# Side-chain substitutions in a minibinder against antibiotic biosynthesis monooxygenase

The target is antibiotic biosynthesis monooxygenase.

Target sequence: MIRSVLSLRAADISALEDLYAEHGILARARRFPGCRDASLLRSVDGGPATHLVIADWDTAADYQHWVEDPWRVALSGQLAAVLDTTAGEPIVGALFELVAADPSTSESPVSSAPITPEEHP

Starting binder: MPSHEEFFEMVKNAKTMKEYKEILEEQLKMLQSIKNPTEEEKELLNQVMGELLLIKIFRKGNPEAKQRLLEVMKANMREAIMKAIEALQQ

Predicted starting complex, target first:
Amino acid sequence: MIRSVLSLRAADISALEDLYAEHGILARARRFPGCRDASLLRSVDGGPATHLVIADWDTAADYQHWVEDPWRVALSGQLAAVLDTTAGEPIVGALFELVAADPSTSESPVSSAPITPEEHP
Amino acid sequence: MPSHEEFFEMVKNAKTMKEYKEILEEQLKMLQSIKNPTEEEKELLNQVMGELLLIKIFRKGNPEAKQRLLEVMKANMREAIMKAIEALQQ
């Protein structure tokens, strides 16, 4: 499993978030071959990045095919228009390989509610 | 400064990401000099800026991946340039 991390410094927080929502960028990424998940995160404690875009991929090649998607490449202009270009790099990308995970992080308690028989038509 | 038609040919003939980046930087200067740009020229300016950002993000790709991305960028850019040319003819 490969995790892509895209660090963004938005000039306008809501404009960046609206761009992602308007074009359904995360939904398209999630439907892309080999994508397991995609999320947009906003910084809550200040830092050089205002947002992260995080996605999980079966392989680095699957991520590379997403990077090369003509639709994604075509949106780069609208992305550039909402980034803060006044200091340093407004966008930085990196890839990480999952090397360890704690399988006990399951959040779904299976027996926490009464179970009623399902009705069939 | 080169025309939209001249940039179309320069983009078509670019063979490396380095050559292409230099073309985009020159195209950026030309687009920024337009006093009353059409909507298509504004979109083209944004596309040039966006592709320059993509080149920065994709610094570490292997040569084959860089070449595939270059061909996608060039195809999208030629389409954007043609839209700007066609709009000026209307």
């Amino acid at each position: 499993m490969i995790r892509s991390v895209l660090s963004l410094r938005a000039a306008d927080i809501s404009a960046l978030e609206d761009l992602y929502a308007e074009h359904g960028i995360l939904a398209r990424a999630r439907r892309f071959p080999g994508c397991r998940d995609a999320s947009l995160l906003r910084s809550v404690d200040g830092g050089p990045a205002t947002h992260l875009v995080i996605a999980d991929w079966d392989t680095a090649a699957d991520y590379q095919h997403w990077v090369e998607d003509p639709w994604r490449v075509a949106l780069s202009g609208q992305l550039a228009a909402v980034l803060d270009t006044t200091a340093g790099e407004p966008i930085v990308g990196a890839l990480f390989e999952l090397v360890a995970a704690d399988p006990s992080t399951s959040e779904s308690p299976v027996s926490s509610a009464p179970i009623t028989p399902e009705e069939h038509p | 400064m080169p025309s939209h038609e001249e940039f179309f040919e320069m983009v078509k003939n670019a063979k490396t990401m380095k050559e292409y980046k230099e073309i985009l930087e020159e195209q950026l200067k030309m687009l920024q000099s337009i006093k009353n740009p059409t909507e298509e020229e504004k979109e083209l300016l944004n596309q040039v800026m966006g592709e320059l950002l993509l080149i920065k993000i994709f610094r570490k790709g292997n040569p084959e991946a860089k070449q595939r991305l270059l061909e996608v960028m060039k195809a999208n850019m030629r389409e954007a340039i043609m839209k700007a040319i066609e709009a000026l003819q209307q």

All structures and binding changes here are computed from modelled interfaces, not measured.

## p.Gly50Thr

The first candidate carries p.Gly50Thr, and predicted binding is sharply reduced. Binder Gly50, in helix 3, only grazes target Ser76, Gly77 and Ala80. With threonine there, the binder cannot be placed reliably. A likely reason is that the two helices approach too closely to admit a branched side chain. The starting design remains the incumbent.

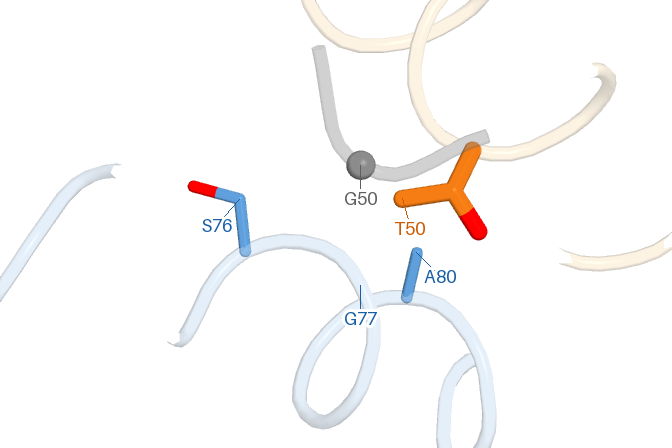
The p.Gly50Thr site, with the old residue in gray, the new one in orange, and target Ser76, Gly77 and Ala80 in blue. Each close-up shows one of several predicted models, with close polar atoms joined by dashes; the discussion ignores those that don't recur across predictions.

## p.Gly50Lys and p.Ile57Leu

Pairing p.Gly50Lys with p.Ile57Leu is strongly disfavored by the calculation. In the incumbent, Ile57 of helix 3 rests against target Leu6 and Ile91, but this candidate yields no dependable complex. Leucine keeps the hydrophobic character of isoleucine, whereas lysine adds length and charge where there was no side chain. That makes lysine the likelier culprit, although the effects cannot be separated.

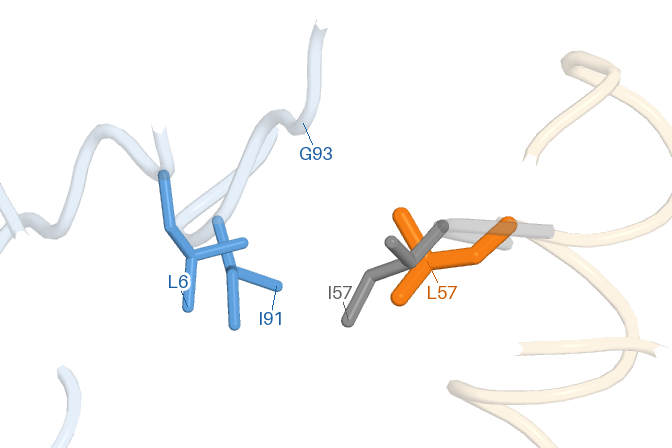
The p.Ile57Leu substitution laid onto the incumbent's pose, beside target Leu6, Ile91 and Gly93.

## p.Leu53Gly and p.Ile57Phe

With p.Leu53Gly and p.Ile57Phe, both in helix 3, computed binding goes down steeply. Binder Leu53 lies against target Ala80, Pro90 and Ile91, and glycine keeps none of this packing. Phe57 retains target Leu6 and Ile91 and also reaches Val92 and Gly93. The wider reach may fail to repay the lost leucine and glycine's tendency to loosen a helix, or the ring itself may fit poorly.

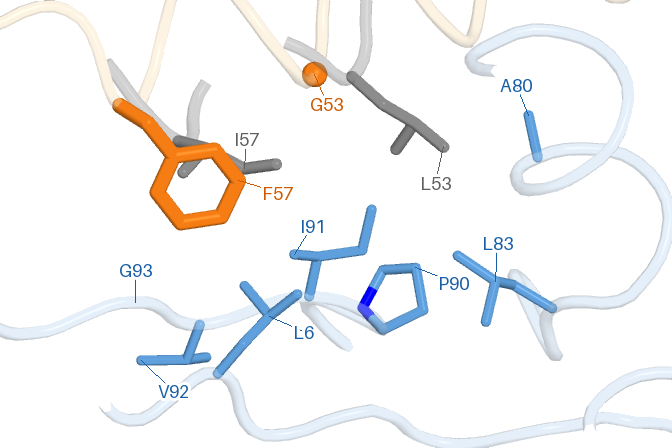
The p.Leu53Gly and p.Ile57Phe sites among target Leu6, Ala80, Pro90, Ile91, Val92 and Gly93.

## p.Gly50Tyr

Predicted affinity decreases greatly with p.Gly50Tyr. The light touch of glycine on the target helix gives way to an uncertain binding arrangement. An aromatic ring needs a pocket or an open surface, and the spot facing target Gly77 apparently offers neither.

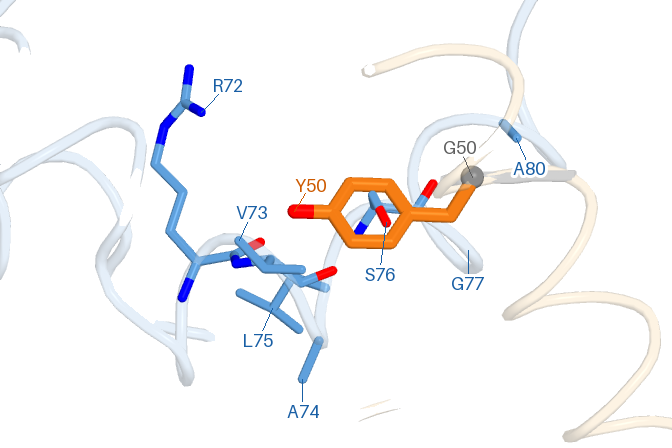
The p.Gly50Tyr substitution overlaid on the incumbent's pose, near target Val73, Ser76, Gly77 and Ala80.

## p.Gly50Asp

The calculation heavily disfavors p.Gly50Asp. Again there is no trustworthy complex from which to read new contacts. Aspartate is much smaller than tyrosine, but it would probably still crowd target Ser76, Gly77 and Ala80, and burying a carboxylate without a partner is costly.

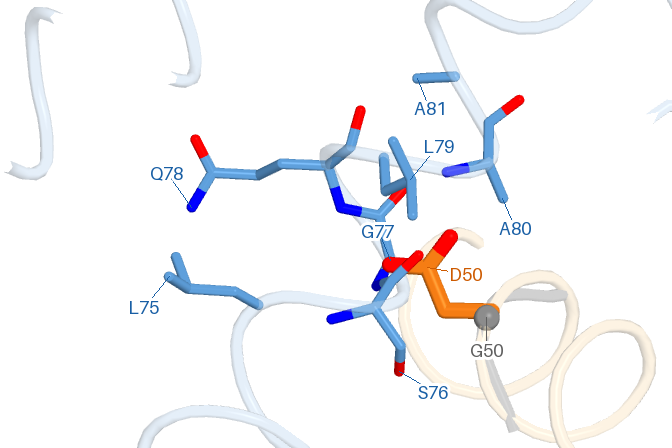
Target Ser76, Gly77, Ala80 and Ala81 around p.Gly50Asp, shown on the incumbent's pose.

## p.Glu51Asp

Predicted binding is essentially unchanged by p.Glu51Asp. Either acid at this helix 3 position only brushes target Val73 and Ser76, so shortening the side chain seems to sacrifice little. Binder Gln47 gains a hydrogen bond to target Ser76 without evident benefit, and the incumbent stays.

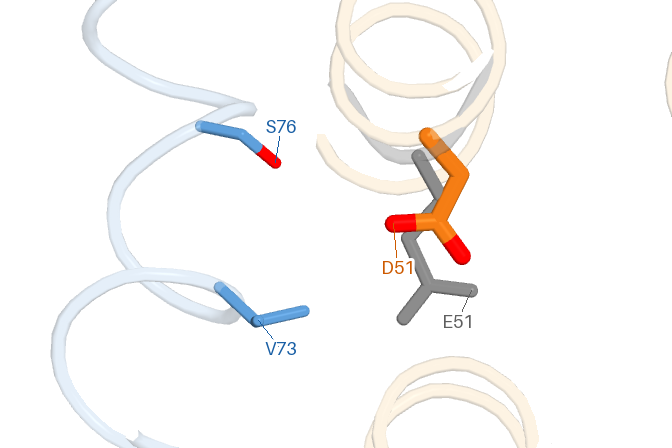
The p.Glu51Asp site next to target Val73 and Ser76.

## p.Ala65Gln and p.Val72Ala

In helix 4, p.Ala65Gln and p.Val72Ala together reduce predicted binding. Binder residue 65 meets target Gln64 as either alanine or glutamine. Binder Val72 fits against target Pro70 and Val73, while Ala72 merely skims Glu68 and Val73. Lost hydrophobic packing is a plausible cause, though neither substitution is tested alone. New contacts from binder Gln47 to target Ser76 and from binder Asn76 to target Ala74 do not rescue the pair.

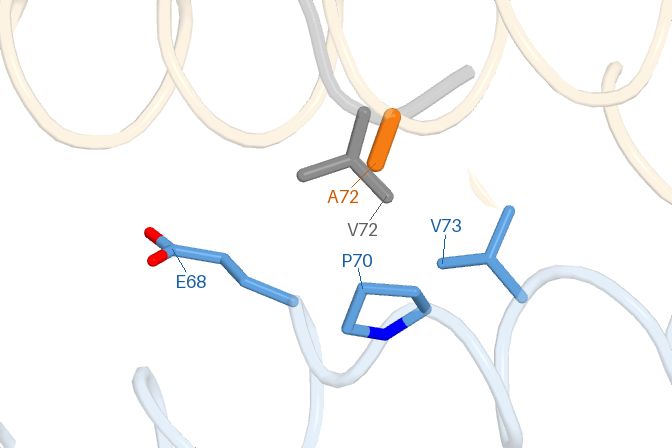
The p.Val72Ala site with target Glu68, Pro70 and Val73.

## p.Gly50His

Computed binding goes far down with p.Gly50His, and the binder's placement is again unresolved. Branched, acidic and aromatic side chains all fare badly where glycine sits beside target Ser76, Gly77 and Ala80. This points to a lack of room more than to any particular chemistry.

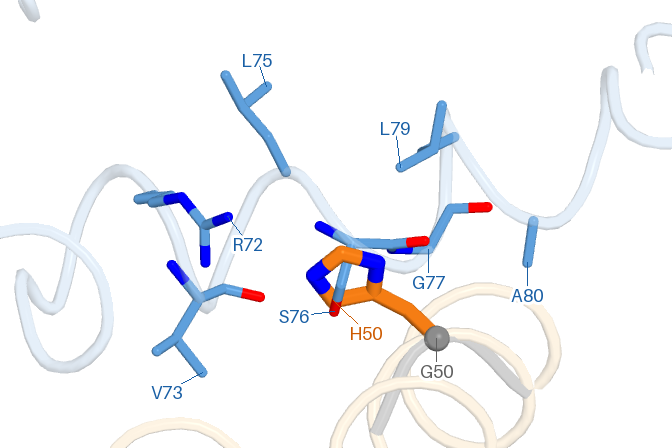
The p.Gly50His substitution superimposed on the incumbent's pose, with target Val73, Ser76, Gly77 and Ala80.

## p.Arg59Gly

Predicted affinity increases with p.Arg59Gly, and this candidate becomes the incumbent. Position 59 lies in a binder loop, where neither residue makes lasting contact with the target. Elsewhere, binder Gln47 gains hydrogen bonds to target Ser76 and the Gly77 backbone, and binder Asn76 settles against target Ala74.

Glycine may let the loop turn more easily and seat the neighboring helices better. Similar gains appear in earlier candidates that do not improve, however, so the contacts do not fully explain the result.

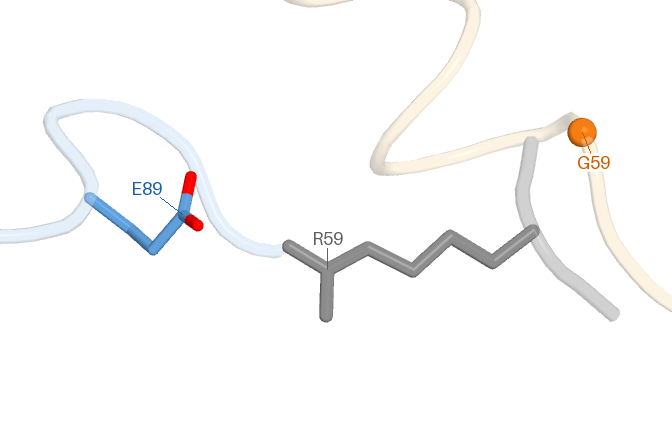
The p.Arg59Gly site and target Glu89.

## p.Leu69Ala

On the new incumbent, p.Leu69Ala reduces predicted binding. Leu69 in binder helix 4 covers target Val67 and Glu68, whereas alanine hardly reaches Glu68. Binder Phe58 also trades its contacts with target Tyr63 and Arg72 for Glu68. A methyl group is probably too small to fill this part of the interface.

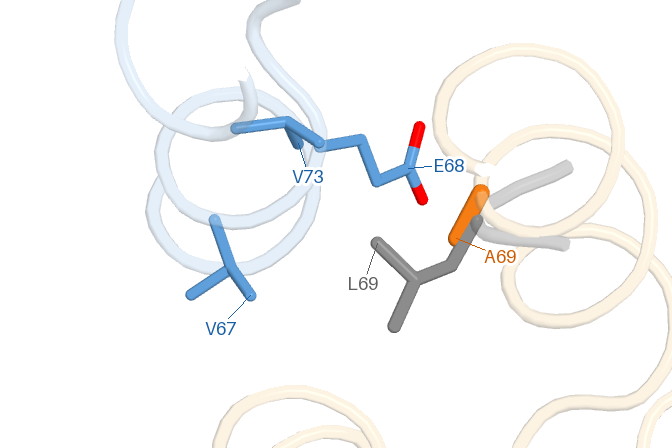
Target Val67, Glu68 and Val73 around p.Leu69Ala.

## p.Gly50Arg and p.Asn76Tyr

Combining p.Gly50Arg with p.Asn76Tyr brings a large decrease in predicted affinity. The incumbent's Asn76, in helix 4, hydrogen-bonds to the backbone of target Pro70 and leans on Ala74. The candidate has no reliable pose to compare. Crowding by arginine would match the other results at binder position 50, but tyrosine may contribute too.

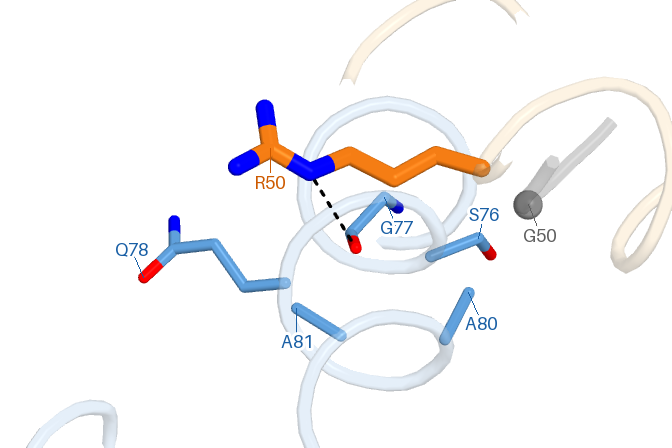
The p.Gly50Arg site beside target Ser76, Gly77, Gln78, Ala80 and Ala81.

## p.Asn76Phe

On its own, p.Asn76Phe is strongly disfavored by the calculation. The ring gives up the hydrogen bond to the target Pro70 backbone and spreads over Pro70, Val73 and Ala74. Binder Gln47 loses its hydrogen bonds to target Ser76 and Gly77, while binder Leu53 picks up target Leu79. These changes on helix 3 suggest that the bulky ring shifts how the binder sits, so added local packing need not mean a better fit.

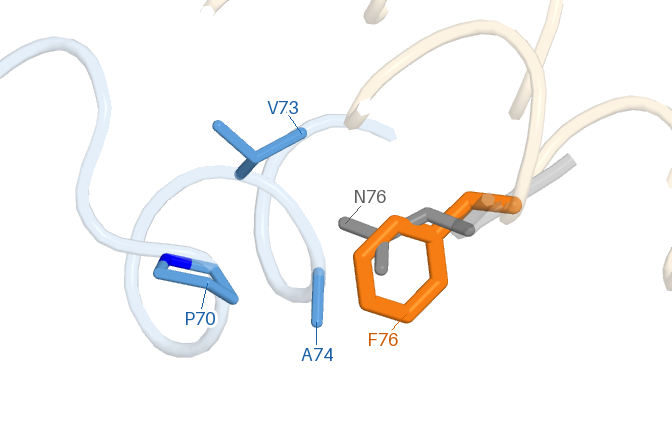
The p.Asn76Phe site with target Pro70, Val73 and Ala74.

## p.Asn46His

Computed binding stays about level with p.Asn46His, which is not carried forward. Both side chains lie against target Gly77 from helix 3. Binder Gln47 loses its hydrogen bonds to target Ser76 and Gly77, and binder Asn76 loses target Ala74, which suggests that those contacts are not decisive.

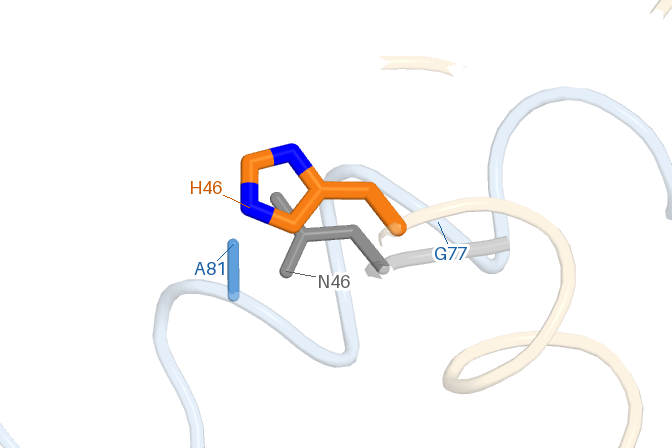
The p.Asn46His site near target Gly77 and Ala81.

## p.Lys56Tyr

The p.Lys56Tyr candidate leaves predicted affinity roughly where it is. In helix 3, binder Lys56 forms a salt bridge with target Glu89. Tyrosine makes a hydrogen bond instead and keeps the packing against that residue, apparently an even trade. Binder Gln47 also loses its bond to the target Gly77 backbone. The incumbent keeps lysine.

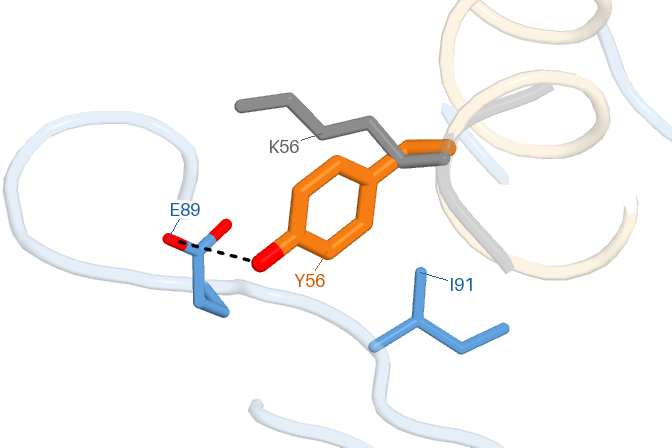
Target Glu89 and Ile91 alongside p.Lys56Tyr.

## p.Leu69Gln

Predicted binding is greatly reduced by p.Leu69Gln. Glutamine still lies against target Glu68 but, like alanine, loses Val67. The larger penalty may reflect the cost of partly burying a polar amide where leucine offers a hydrophobic surface.

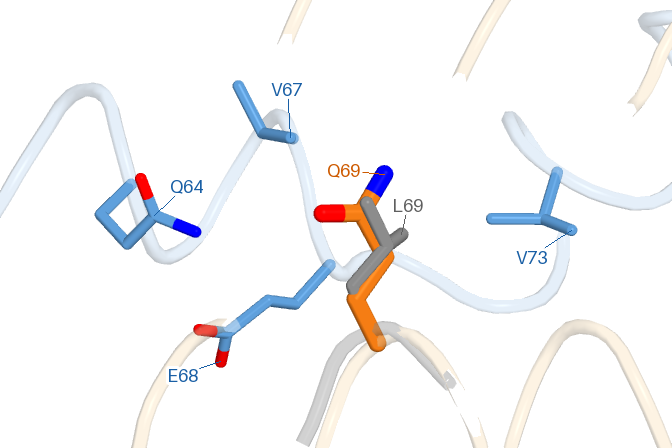
The p.Leu69Gln site among target Gln64, Val67, Glu68 and Val73.

## p.Leu69Tyr and p.Asn76Ile

With p.Leu69Tyr and p.Asn76Ile, computed binding goes up by a wide margin, and both enter the incumbent. Binder Tyr69 keeps leucine's contacts with target Val67 and Glu68. Binder Ile76 gives up the hydrogen bond to the target Pro70 backbone and nestles against Val73 and Ala74. Binder Phe58 loses target Tyr63.

Tyrosine may cover its patch more fully, and isoleucine may match a nonpolar surface without the bulk of phenylalanine. Neither is tested alone, so the credit belongs to the pair.

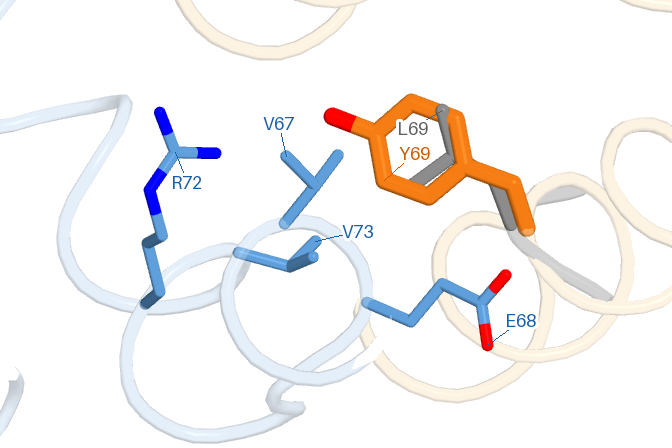
The p.Leu69Tyr site with target Val67, Glu68, Arg72 and Val73.

## p.Ile76Val and p.Lys83Glu

Together, p.Ile76Val and p.Lys83Glu leave predicted binding about the same, and neither is retained. Binder Val76 keeps target Val73 and Ala74 and adds Pro70, consistent with either branched hydrophobic residue suiting the site. Farther along helix 4, position 83 has no persistent target contact with either charge.

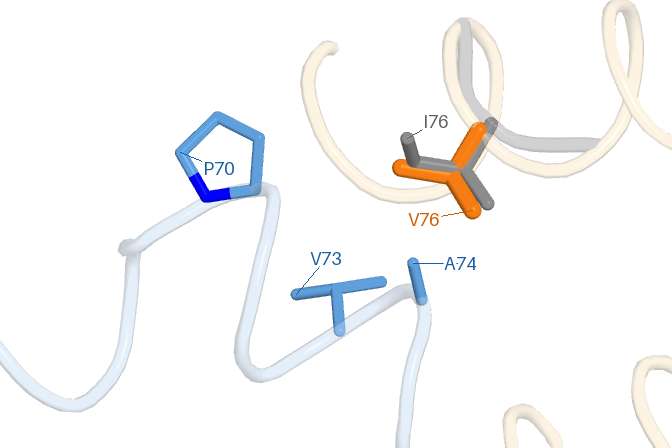
The p.Ile76Val site beside target Pro70, Val73 and Ala74.

## The resulting design

The best design overall carries p.Arg59Gly, p.Leu69Tyr and p.Asn76Ile. Its predicted binding is much improved over the start, and its interface is modelled with confidence.

Final binder: MPSHEEFFEMVKNAKTMKEYKEILEEQLKMLQSIKNPTEEEKELLNQVMGELLLIKIFGKGNPEAKQRYLEVMKAIMREAIMKAIEALQQ

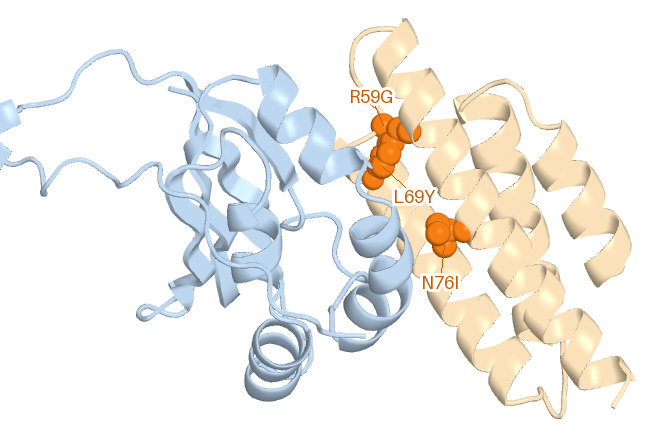
The whole final complex, with the target in pale blue, the binder in pale orange and side chains that differ from the start as orange spheres.

## What this target wants from a binder

The predictions favor a largely hydrophobic face built from two helices. On binder helix 3, Leu53 and Ile57 cover target Ile91, with Ile57 also reaching Leu6. Binder Leu54 meets target Val73 and Ser76, and binder Phe58 meets target Val67 and Arg72. Glycine is preferred at binder position 50, where space appears tight, and over arginine at loop position 59.

On helix 4, the favored combination is a large, mostly nonpolar residue at 69 against target Val67 and Glu68, valine at 72 against target Pro70 and Val73, and isoleucine or valine at 76 against target Val73 and Ala74. Binder Arg68 adds a salt bridge to target Glu68, and binder Gln47 hydrogen-bonds to target Ser76 and the Val73 backbone, though neither binder position is varied. Binder positions 46, 51, 56 and 83 tolerate the substitutions tried.

The calculations disfavor every side chain tried at binder position 50, alanine or glutamine at 69, and phenylalanine at 76. Trimming Leu53 or Val72 also looks costly, although that evidence comes only from paired substitutions.